# Antibody edits against an acidic patch of SAMD13

A glutamate on a short loop between helices was the most distinctive residue of this site, with both its carboxylate and its backbone engaged by the antibody. The target was sterile alpha motif domain-containing protein 13 (SAMD13) isoform X3, from Boreoeutheria, and the binder was an antibody Fv. All the complexes were computed models, so the binding outcomes are predictions, not measurements.

Target sequence: MLSVDMENKENGSVGVKNSMENGRPPDPADWAVMDVVNYFRTAGFEEQASAFQEQEIDGKSLLLMTRNDVLTGLQLKLGPALKIYEYHVKPLQTKHLKNNSS

Starting Fv: VH: QVQLVQSGAEVKKPGASVKVSCKASGYISTLTRIHWVRQAPGQGLEWMGYIHFFSGSTKYNEKFRGKATMTSDTSASTAYMELSSLRSDDTAVYYCARKDYGTLQLAYWGQGTTVTVSS VL: DIVMTQSPSTLSASVGDRVTITCKASQDISSYRAWYQQKPGKAPKLLISDNNKLQSGVPSRFSGSGSGTEFTLTISSLQPDDFATYFCQQRRSSPLTFGQGTKLEIK

Predicted structure:
């Protein structure tokens, strides 16, 4: 069993990490579908992340989603859907608007 | 009620281009993707790709990359697919379709647009 | 690409018959599949989603069953309106792919 993961990948990882954040572009508008899916998996929504994959929601689409799209359009239980919208979709949209308003 | 109405049949010569329209009526959400499917004479269905209606993001079946170009005009509630450098084997019926929210399957189909490429 | 293979290619049957159409996927597609009906000159019509979720308005004589690699469409008692071509489809991975079709003809 290997326990030195970070150093084994150092040379390859360094070349890939330029302008990346957690292995994905810093601007959500540049996220591919799998970047969106992985974002929600690492945020603790592994079960719900498949809905984003099934709807093929990329970053541009994520930034256009309304509250209703998240609460009813993804066929999720209401509790997780509310958390996904309030703690993730809405803040990502807000961050994107701030970063592109100047 | 969701409906997809496509433009009429087209007869083209080899080397020309054609642009098929797909006008959507009824509710269109920001999640809506318009898919394009072709059916050559006597053959089955072949998925060509989709466009996210509002964002303009596309996904192409690699077989049609460079042949098909999908766009949308949100103010006209219309998606388009343009076929370039037409050849006789592009002769087919071209359908637009969209998924139902609940099933995630292609539940709504346009009537199809026949494109005939002949010399 | 995931190849979808239907059998038979053509099926002759009479009104009242029980018919079964089989679709094999070249890899496991889990429940990410559908069945469509198409009549000449018409667009495909969605019949069944996933394992056996009938689309609204589809008669209960239509049913689906099977595994992620081999699944079937069954019509329990064939009606005149059922003579058409049937396609299976997978949505597990891109590109979406359809079976080659099964033409159901009146005997």
């Amino acid at each position: 069993m290997l326990s030195v993961d970070m150093e084994n990948k150092e040379n390859g990882s360094v070349g890939v990490k330029n302008s990346m954040e957690n292995g994905r572009p810093p601007d959500p508008a540049d996220w591919a579908v799998m970047d969106v899916v992985n974002y929600f998996r690492t945020a603790g929504f592994e079960e719900q992340a498949s809905a984003f994959q099934e709807q093929e929601i990329d970053g541009k689409s994520l930034l256009l989603m309304t509250r209703n799209d998240v609460l009813t359009g993804l066929q999720l239980k209401l509790g997780p859907a509310l958390k996904i919208y309030e703690y993730h979709v809405k803040p990502l949209q807000t961050k994107h608007l701030k970063n592109n308003s100047s | 009620q969701v409906q997809l109405v496509q433009s009429g049949a087209e007869v083209k010569k080899p080397g020309a281009s054609v642009k098929v329209s797909c006008k959507a009526s009824g509710y269109i959400s920001t999640l809506t993707r318009i898919h394009w499917v072709r059916q050559a004479p006597g053959q089955g269905l072949e998925w060509m790709g989709y466009i996210h209606f509002f964002s303009g993001s596309t996904k192409y079946n690699e077989k049609f990359r460079g042949k098909a170009t999908m766009t949308s005009d949100t103010s006209a509630s219309t998606a388009y697919m343009e076929l370039s450098s037409l050849r006789s084997d592009d002769t087919a019926v071209y359908y637009c379709a969209r998924k139902d929210y609940g099933t995630l399957q292609l539940a709504y189909w346009g009537q199809g647009t026949t494109v005939t490429v002949s010399s | 690409d995931i190849v979808m293979t239907q059998s038979p290619s053509t099926l002759s049957a009479s009104v009242g018959d029980r018919v079964t159409i089989t679709c094999k996927a070249s890899q496991d597609i889990s429940s990410y599949r559908a069945w469509y009906q198409q009549k000449p000159g018409k667009a495909p019509k969605l019949l069944i989603s996933d394992n056996n979720k009938l689309q609204s308005g589809v008669p209960s004589r239509f049913s689906g069953s099977g595994s992620g690699t081999e699944f079937t469409l069954t019509i329990s008692s064939l009606q005149p309106d059922d003579f058409a071509t049937y396609f299976c489809q997978q949505r597990r991975s891109s590109p979406l792919t359809f079976g080659q079709g099964t033409k159901l003809e009146i005997k």

Numbering runs sequentially along each chain and follows no antibody scheme. That glutamate, target Glu56, met heavy-chain Arg33, Tyr50, His52 and Lys59. Around it the target offered more acids, Glu54, Asp58 and Asp69, along with a nonpolar surface that included Ile57 and Met65. Each candidate was built on and compared with the parent sequence, meaning the best design up to that point.

## Heavy-chain S57N

The heavy-chain edit S57N, in CDR-H2, was predicted to destabilize the complex severely. Ser57 had hydrogen-bonded to target Asp58, and with asparagine there the Fv could not be placed reliably. Asparagine can also donate a hydrogen bond, so the trouble may have been geometric: its amide sits farther from the backbone than a serine hydroxyl does. The edit was dropped.

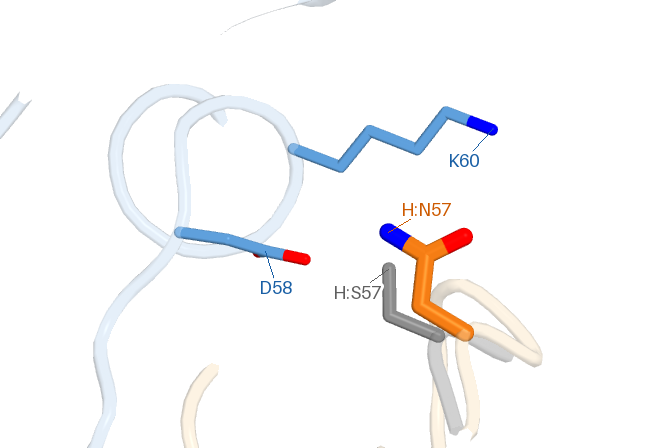
Heavy-chain S57N overlaid on the parent pose, with the old side chain in gray, the new one in orange, and target Asp58 and Lys60 in blue. The close-ups each come from a single predicted structure, whose polar contacts are dashed; some don't hold up in repeat predictions, and the text doesn't count them.

## Heavy-chain S55L and light-chain R91Q

A candidate combining heavy-chain S55L with light-chain R91Q was predicted to bind far worse and was set aside. Ser55 in CDR-H2 had rested against target Lys60, while Arg91 in CDR-L3 had only grazed target Glu54. No trustworthy pose emerged. Leucine may have crowded a tight polar spot, or losing the arginine may have reduced attraction to the acidic surface, but the two effects could not be separated.

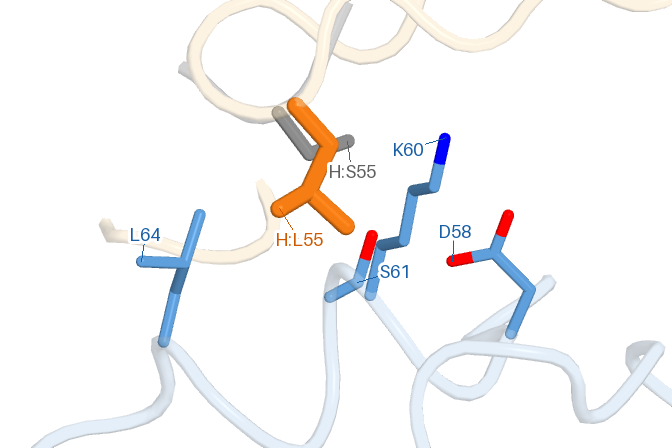
Heavy-chain S55L superimposed on the parent pose, with target Asp58, Lys60, Ser61 and Leu64.

## Heavy-chain Y27H and Y50K

Together, heavy-chain Y27H and Y50K were predicted to destabilize the complex, and neither was kept. Tyr27 in CDR-H1 had lain at the fringe of target Asn68 and Asp69, whereas Tyr50 in CDR-H2 had both hydrogen-bonded to target Glu56 and pressed against it. Lysine complements a glutamate in charge but lacks the flat, rigid ring of tyrosine. That is a plausible cost, although the new pose was uncertain and Y27H may have contributed.

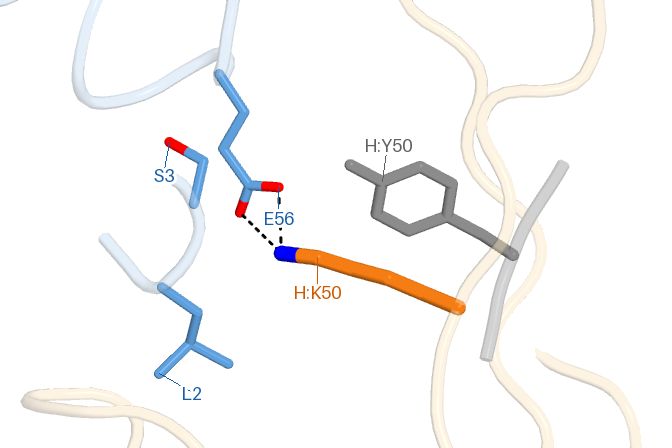
Heavy-chain Y50K, shown with target Leu2, Ser3 and Glu56.

## Heavy-chain H52L and light-chain L96Y

With heavy-chain H52L and light-chain L96Y, the Fv was predicted to bind about as well as before, so the parent sequence stood. His52 in CDR-H2 had hydrogen-bonded to target Ser61 and the Glu56 backbone, while leucine merely brushed Ser61 and Leu64. In CDR-L3, Tyr96 just reached target Glu56, where Leu96 had made no lasting contact.

The pose also shifted. Heavy-chain Arg33 picked up the Glu56 backbone and a salt bridge to target Asp58. Heavy-chain Leu31 traded target Ile57 and Gly73 for Ser61, and heavy-chain Thr30 let go of target Asp69. The gains and losses apparently balanced.

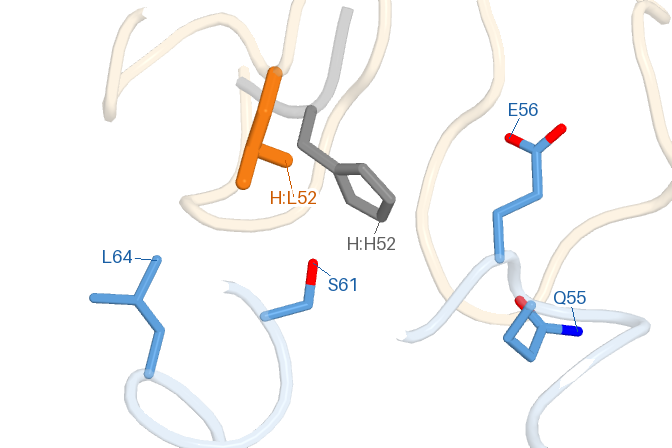
Heavy-chain H52L, shown with target Gln55, Glu56, Ser61 and Leu64.

## Heavy-chain L31S

The heavy-chain L31S candidate was predicted to bind much worse and was discarded. Leu31 in CDR-H1 had nestled among target Ile57, Met65, Asp69 and Gly73, and the serine variant found no convincing pose. A small hydroxyl side chain probably could not replace the nonpolar surface that leucine had buried there.

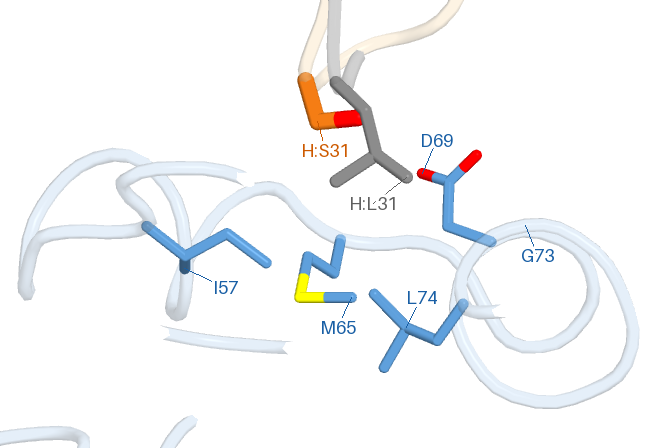
Heavy-chain L31S overlaid on the parent pose, with target Ile57, Met65, Asp69, Gly73 and Leu74.

## Heavy-chain R33Q

Heavy-chain R33Q left predicted binding essentially unchanged and was not carried forward. Arg33 in CDR-H1 had lain along target Gln55 and Glu56 and hydrogen-bonded to the Gln55 backbone. Glutamine gave up the packing but kept that bond, and heavy-chain Lys99 gained one to the backbone of target Glu54. A positive charge at this position therefore seemed dispensable in this background.

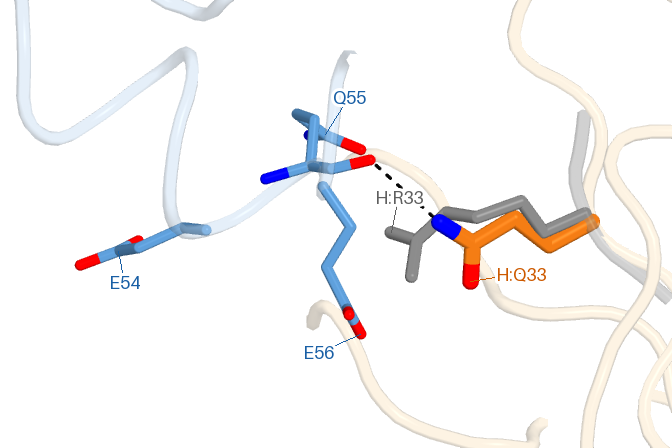
Heavy-chain R33Q, shown with target Glu54, Gln55 and Glu56.

## Heavy-chain S29D

Heavy-chain S29D was predicted to destabilize the complex greatly, and serine stayed. This CDR-H1 residue had made only glancing contact with target Asp69, yet the aspartate variant had no dependable pose. Repulsion between neighbouring carboxylates is the likely reason. A position can contribute little and still be sensitive to charge.

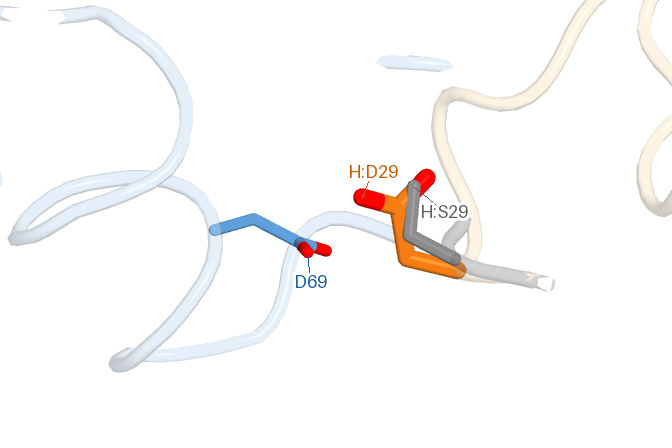
Heavy-chain S29D superimposed on the parent pose, with target Asp69.

## Heavy-chain R33N

With heavy-chain R33N, the Fv was predicted to bind far worse, so the parent sequence kept its arginine. The contacts with target Gln55 and Glu56 gave way to an ill-defined pose. Glutamine, with the same amide and one more methylene, had been tolerated here. The comparison suggests that the side chain had to be long enough to reach the Gln55 backbone.

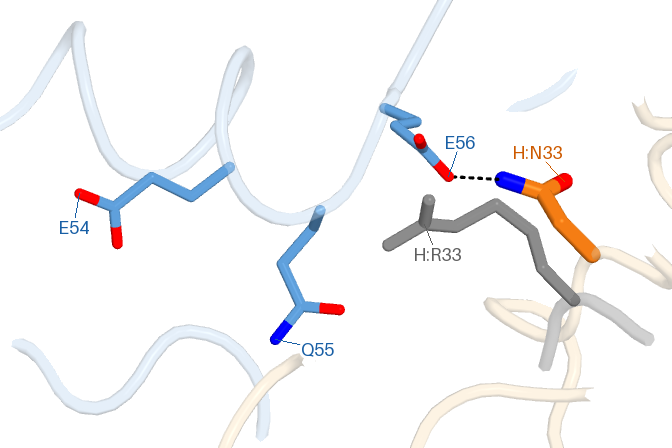
Heavy-chain R33N, shown with target Glu54, Gln55 and Glu56.

## Heavy-chain T30A

Heavy-chain T30A was predicted to stabilize the complex and entered the parent sequence. Thr30 in CDR-H1 had hydrogen-bonded to target Asp69, whereas alanine settled against target Leu64 and Met65. Asp69 found a new partner in heavy-chain Tyr27, and heavy-chain Leu31 gained contact with target Leu74. The smaller side chain probably let the loop sit more snugly on the nonpolar surface without leaving the aspartate unpaired.

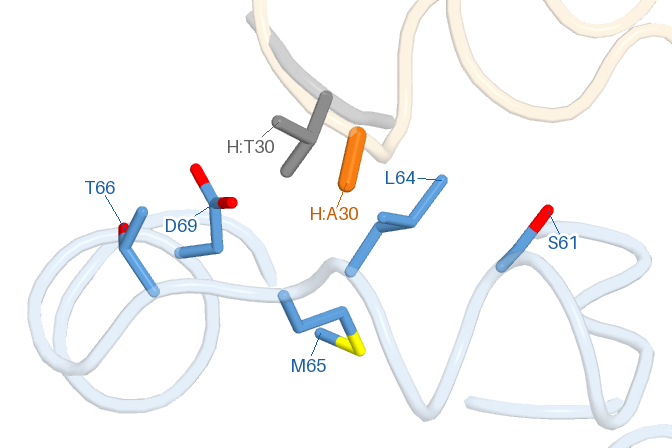
Heavy-chain T30A, shown with target Ser61, Leu64, Met65, Thr66 and Asp69.

## Heavy-chain H52S

The heavy-chain H52S candidate was predicted to bind much worse than the new parent sequence and was dropped. Histidine had spanned the gap between target Ser61 and the Glu56 backbone, and with serine the pose became unreliable. Serine was presumably too small to bridge or fill that space. The bulkier leucine had been tolerated without those hydrogen bonds, though only alongside a light-chain edit and in a shifted pose.

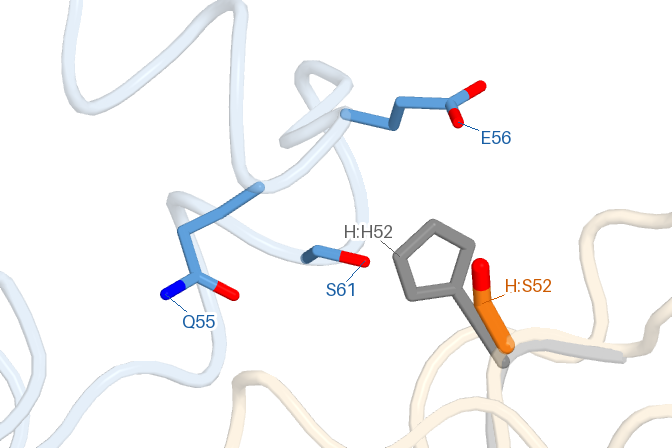
Heavy-chain H52S overlaid on the parent pose, with target Gln55, Glu56 and Ser61.

## Heavy-chain G102K

With heavy-chain G102K, the Fv was predicted to bind better, and the edit joined T30A in the parent sequence. Gly102 in CDR-H3 had only skimmed target Gln75. Afterwards, the backbones of heavy-chain Lys102 and Tyr101 both hydrogen-bonded to it. Since these bonds came from the main chain, lysine may have helped by restricting a flexible loop. Its charge might also have suited the acidic site, but it formed no salt bridge.

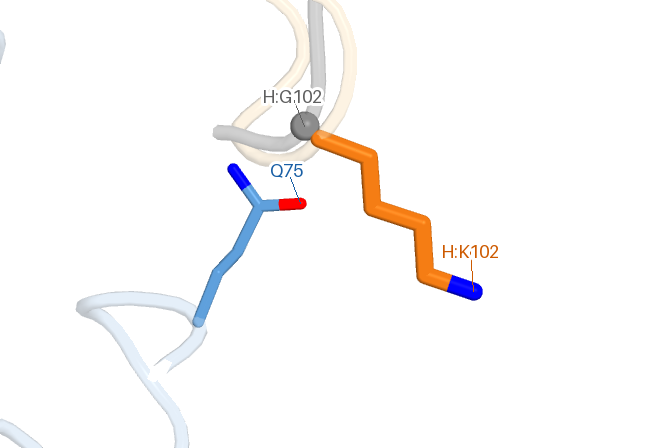
Heavy-chain G102K, shown with target Gln75.

## Heavy-chain F54K and Y101Q

Together, heavy-chain F54K and Y101Q were predicted to stabilize the complex, and both were carried forward. Lys54 in CDR-H2 touched target Leu64 as faintly as phenylalanine had. Gln101 in CDR-H3 lost the backbone hydrogen bond to target Gln75 and made only light contact with Gln55, Gly73 and Gln75. Heavy-chain Lys102 also lost its bond to Gln75, and heavy-chain Arg33 its packing against target Gln55. These contacts did not explain the improvement, and neither edit could be credited alone.

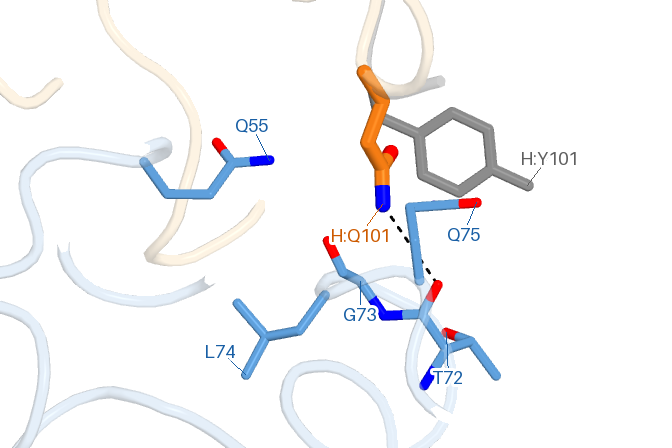
Heavy-chain Y101Q, shown with target Gln55, Thr72, Gly73, Leu74 and Gln75.

## Heavy-chain S55E

Heavy-chain S55E was predicted to destabilize the complex severely and was not kept. By this stage Ser55 both lay against target Lys60 and hydrogen-bonded to target Ser61. Glutamate might in principle have paired with the lysine, but it yielded no credible pose. Limited room would account for this result and would also fit the earlier candidate containing S55L.

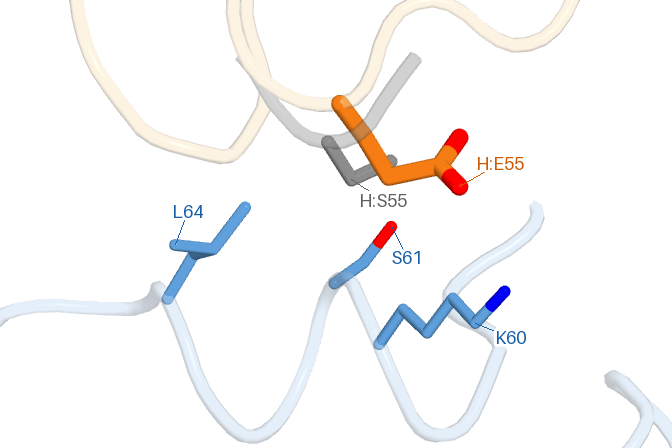
Heavy-chain S55E, shown with target Lys60, Ser61 and Leu64.

## Heavy-chain A30K

The heavy-chain A30K candidate was predicted to bind far worse, so alanine remained. Its methyl group had fitted against target Leu64 and Met65, and the lysine variant could not be positioned with any certainty. With alanine ahead of threonine and lysine well behind, this looked like a small nonpolar niche, poorly suited to a long, charged side chain.

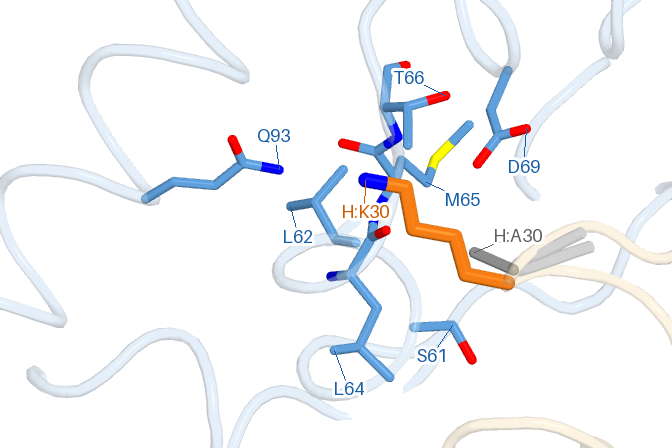
Heavy-chain A30K superimposed on the parent pose, with target residues including Ser61, Leu64, Met65 and Asp69.

## Heavy-chain H52N

With heavy-chain H52N, the Fv was predicted to bind much worse, and histidine was retained. Asparagine preserved the hydrogen bond to target Ser61 but lost the one to the Glu56 backbone. Heavy-chain Arg33 took over that backbone contact while losing the salt bridge it had by then formed with Glu56, and heavy-chain Ser55 lost its bond to Ser61. The histidine ring therefore seemed to help position its neighbours, which the smaller amide evidently did less well.

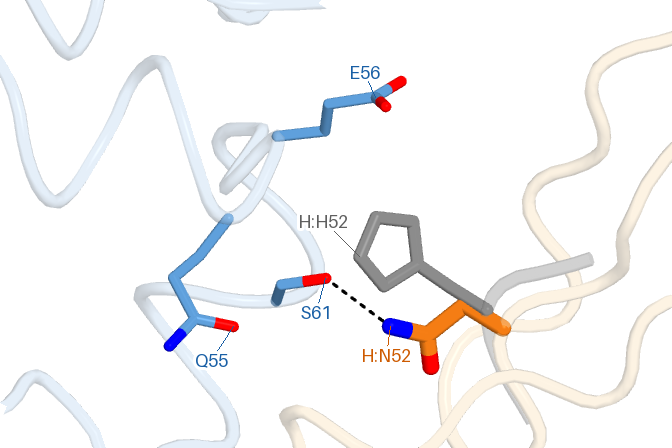
Heavy-chain H52N, shown with target Gln55, Glu56 and Ser61.

## Heavy-chain T30A, F54K, Y101Q and G102K combined

The best design carried these four heavy-chain edits and an unchanged light chain. It was predicted to bind far better than the starting Fv, and its interface was modelled with confidence.

Its sequence: VH: QVQLVQSGAEVKKPGASVKVSCKASGYISALTRIHWVRQAPGQGLEWMGYIHFKSGSTKYNEKFRGKATMTSDTSASTAYMELSSLRSDDTAVYYCARKDQKTLQLAYWGQGTTVTVSS VL: DIVMTQSPSTLSASVGDRVTITCKASQDISSYRAWYQQKPGKAPKLLISDNNKLQSGVPSRFSGSGSGTEFTLTISSLQPDDFATYFCQQRRSSPLTFGQGTKLEIK

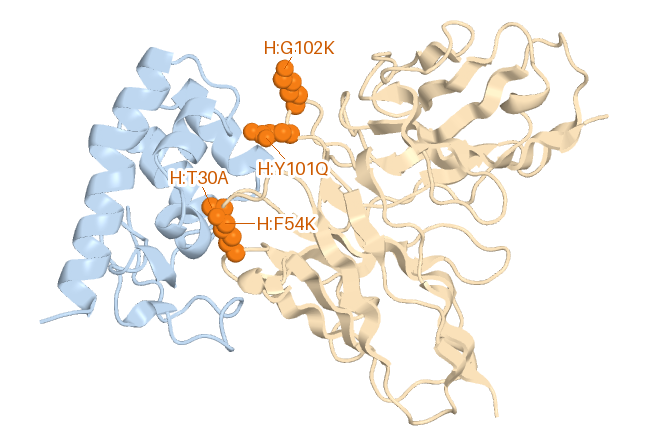
The whole final complex, with the target in pale blue, the Fv in pale orange, and the side chains changed by heavy-chain T30A, F54K, Y101Q and G102K as orange spheres.

## What the predictions favored

On the target's nonpolar surface, the predictions favored a small side chain at heavy-chain position 30, with alanine against Leu64 and Met65, and a larger hydrophobic one at position 31, with leucine over Ile57, Met65, Gly73 and Leu74. Beside them, heavy-chain Tyr27 supplied the hydrogen bond to target Asp69.

Around target Glu56, they favored polar side chains of suitable length and shape. These were heavy-chain Tyr50, His52 and Lys59, plus a long donor at heavy-chain position 33, where glutamine could stand in for arginine in the starting Fv. Compact serines suited heavy-chain positions 55 and 57, facing target Lys60, Ser61 and Asp58. Heavy-chain Leu104 packed against target Glu54 and light-chain Arg91 formed a salt bridge with it, though neither was tested alone. Heavy-chain Lys102 and the Lys54 and Gln101 pair were also preferred, for less clear reasons.

In the heavy chain, the predictions argued against short polar residues at positions 31, 33 and 52, larger side chains at 30, 55 and 57, and an acid at 29 beside target Asp69. Although the site was acidic, added positive charge was no dependable route to better predicted binding, and size and reach appeared to matter more.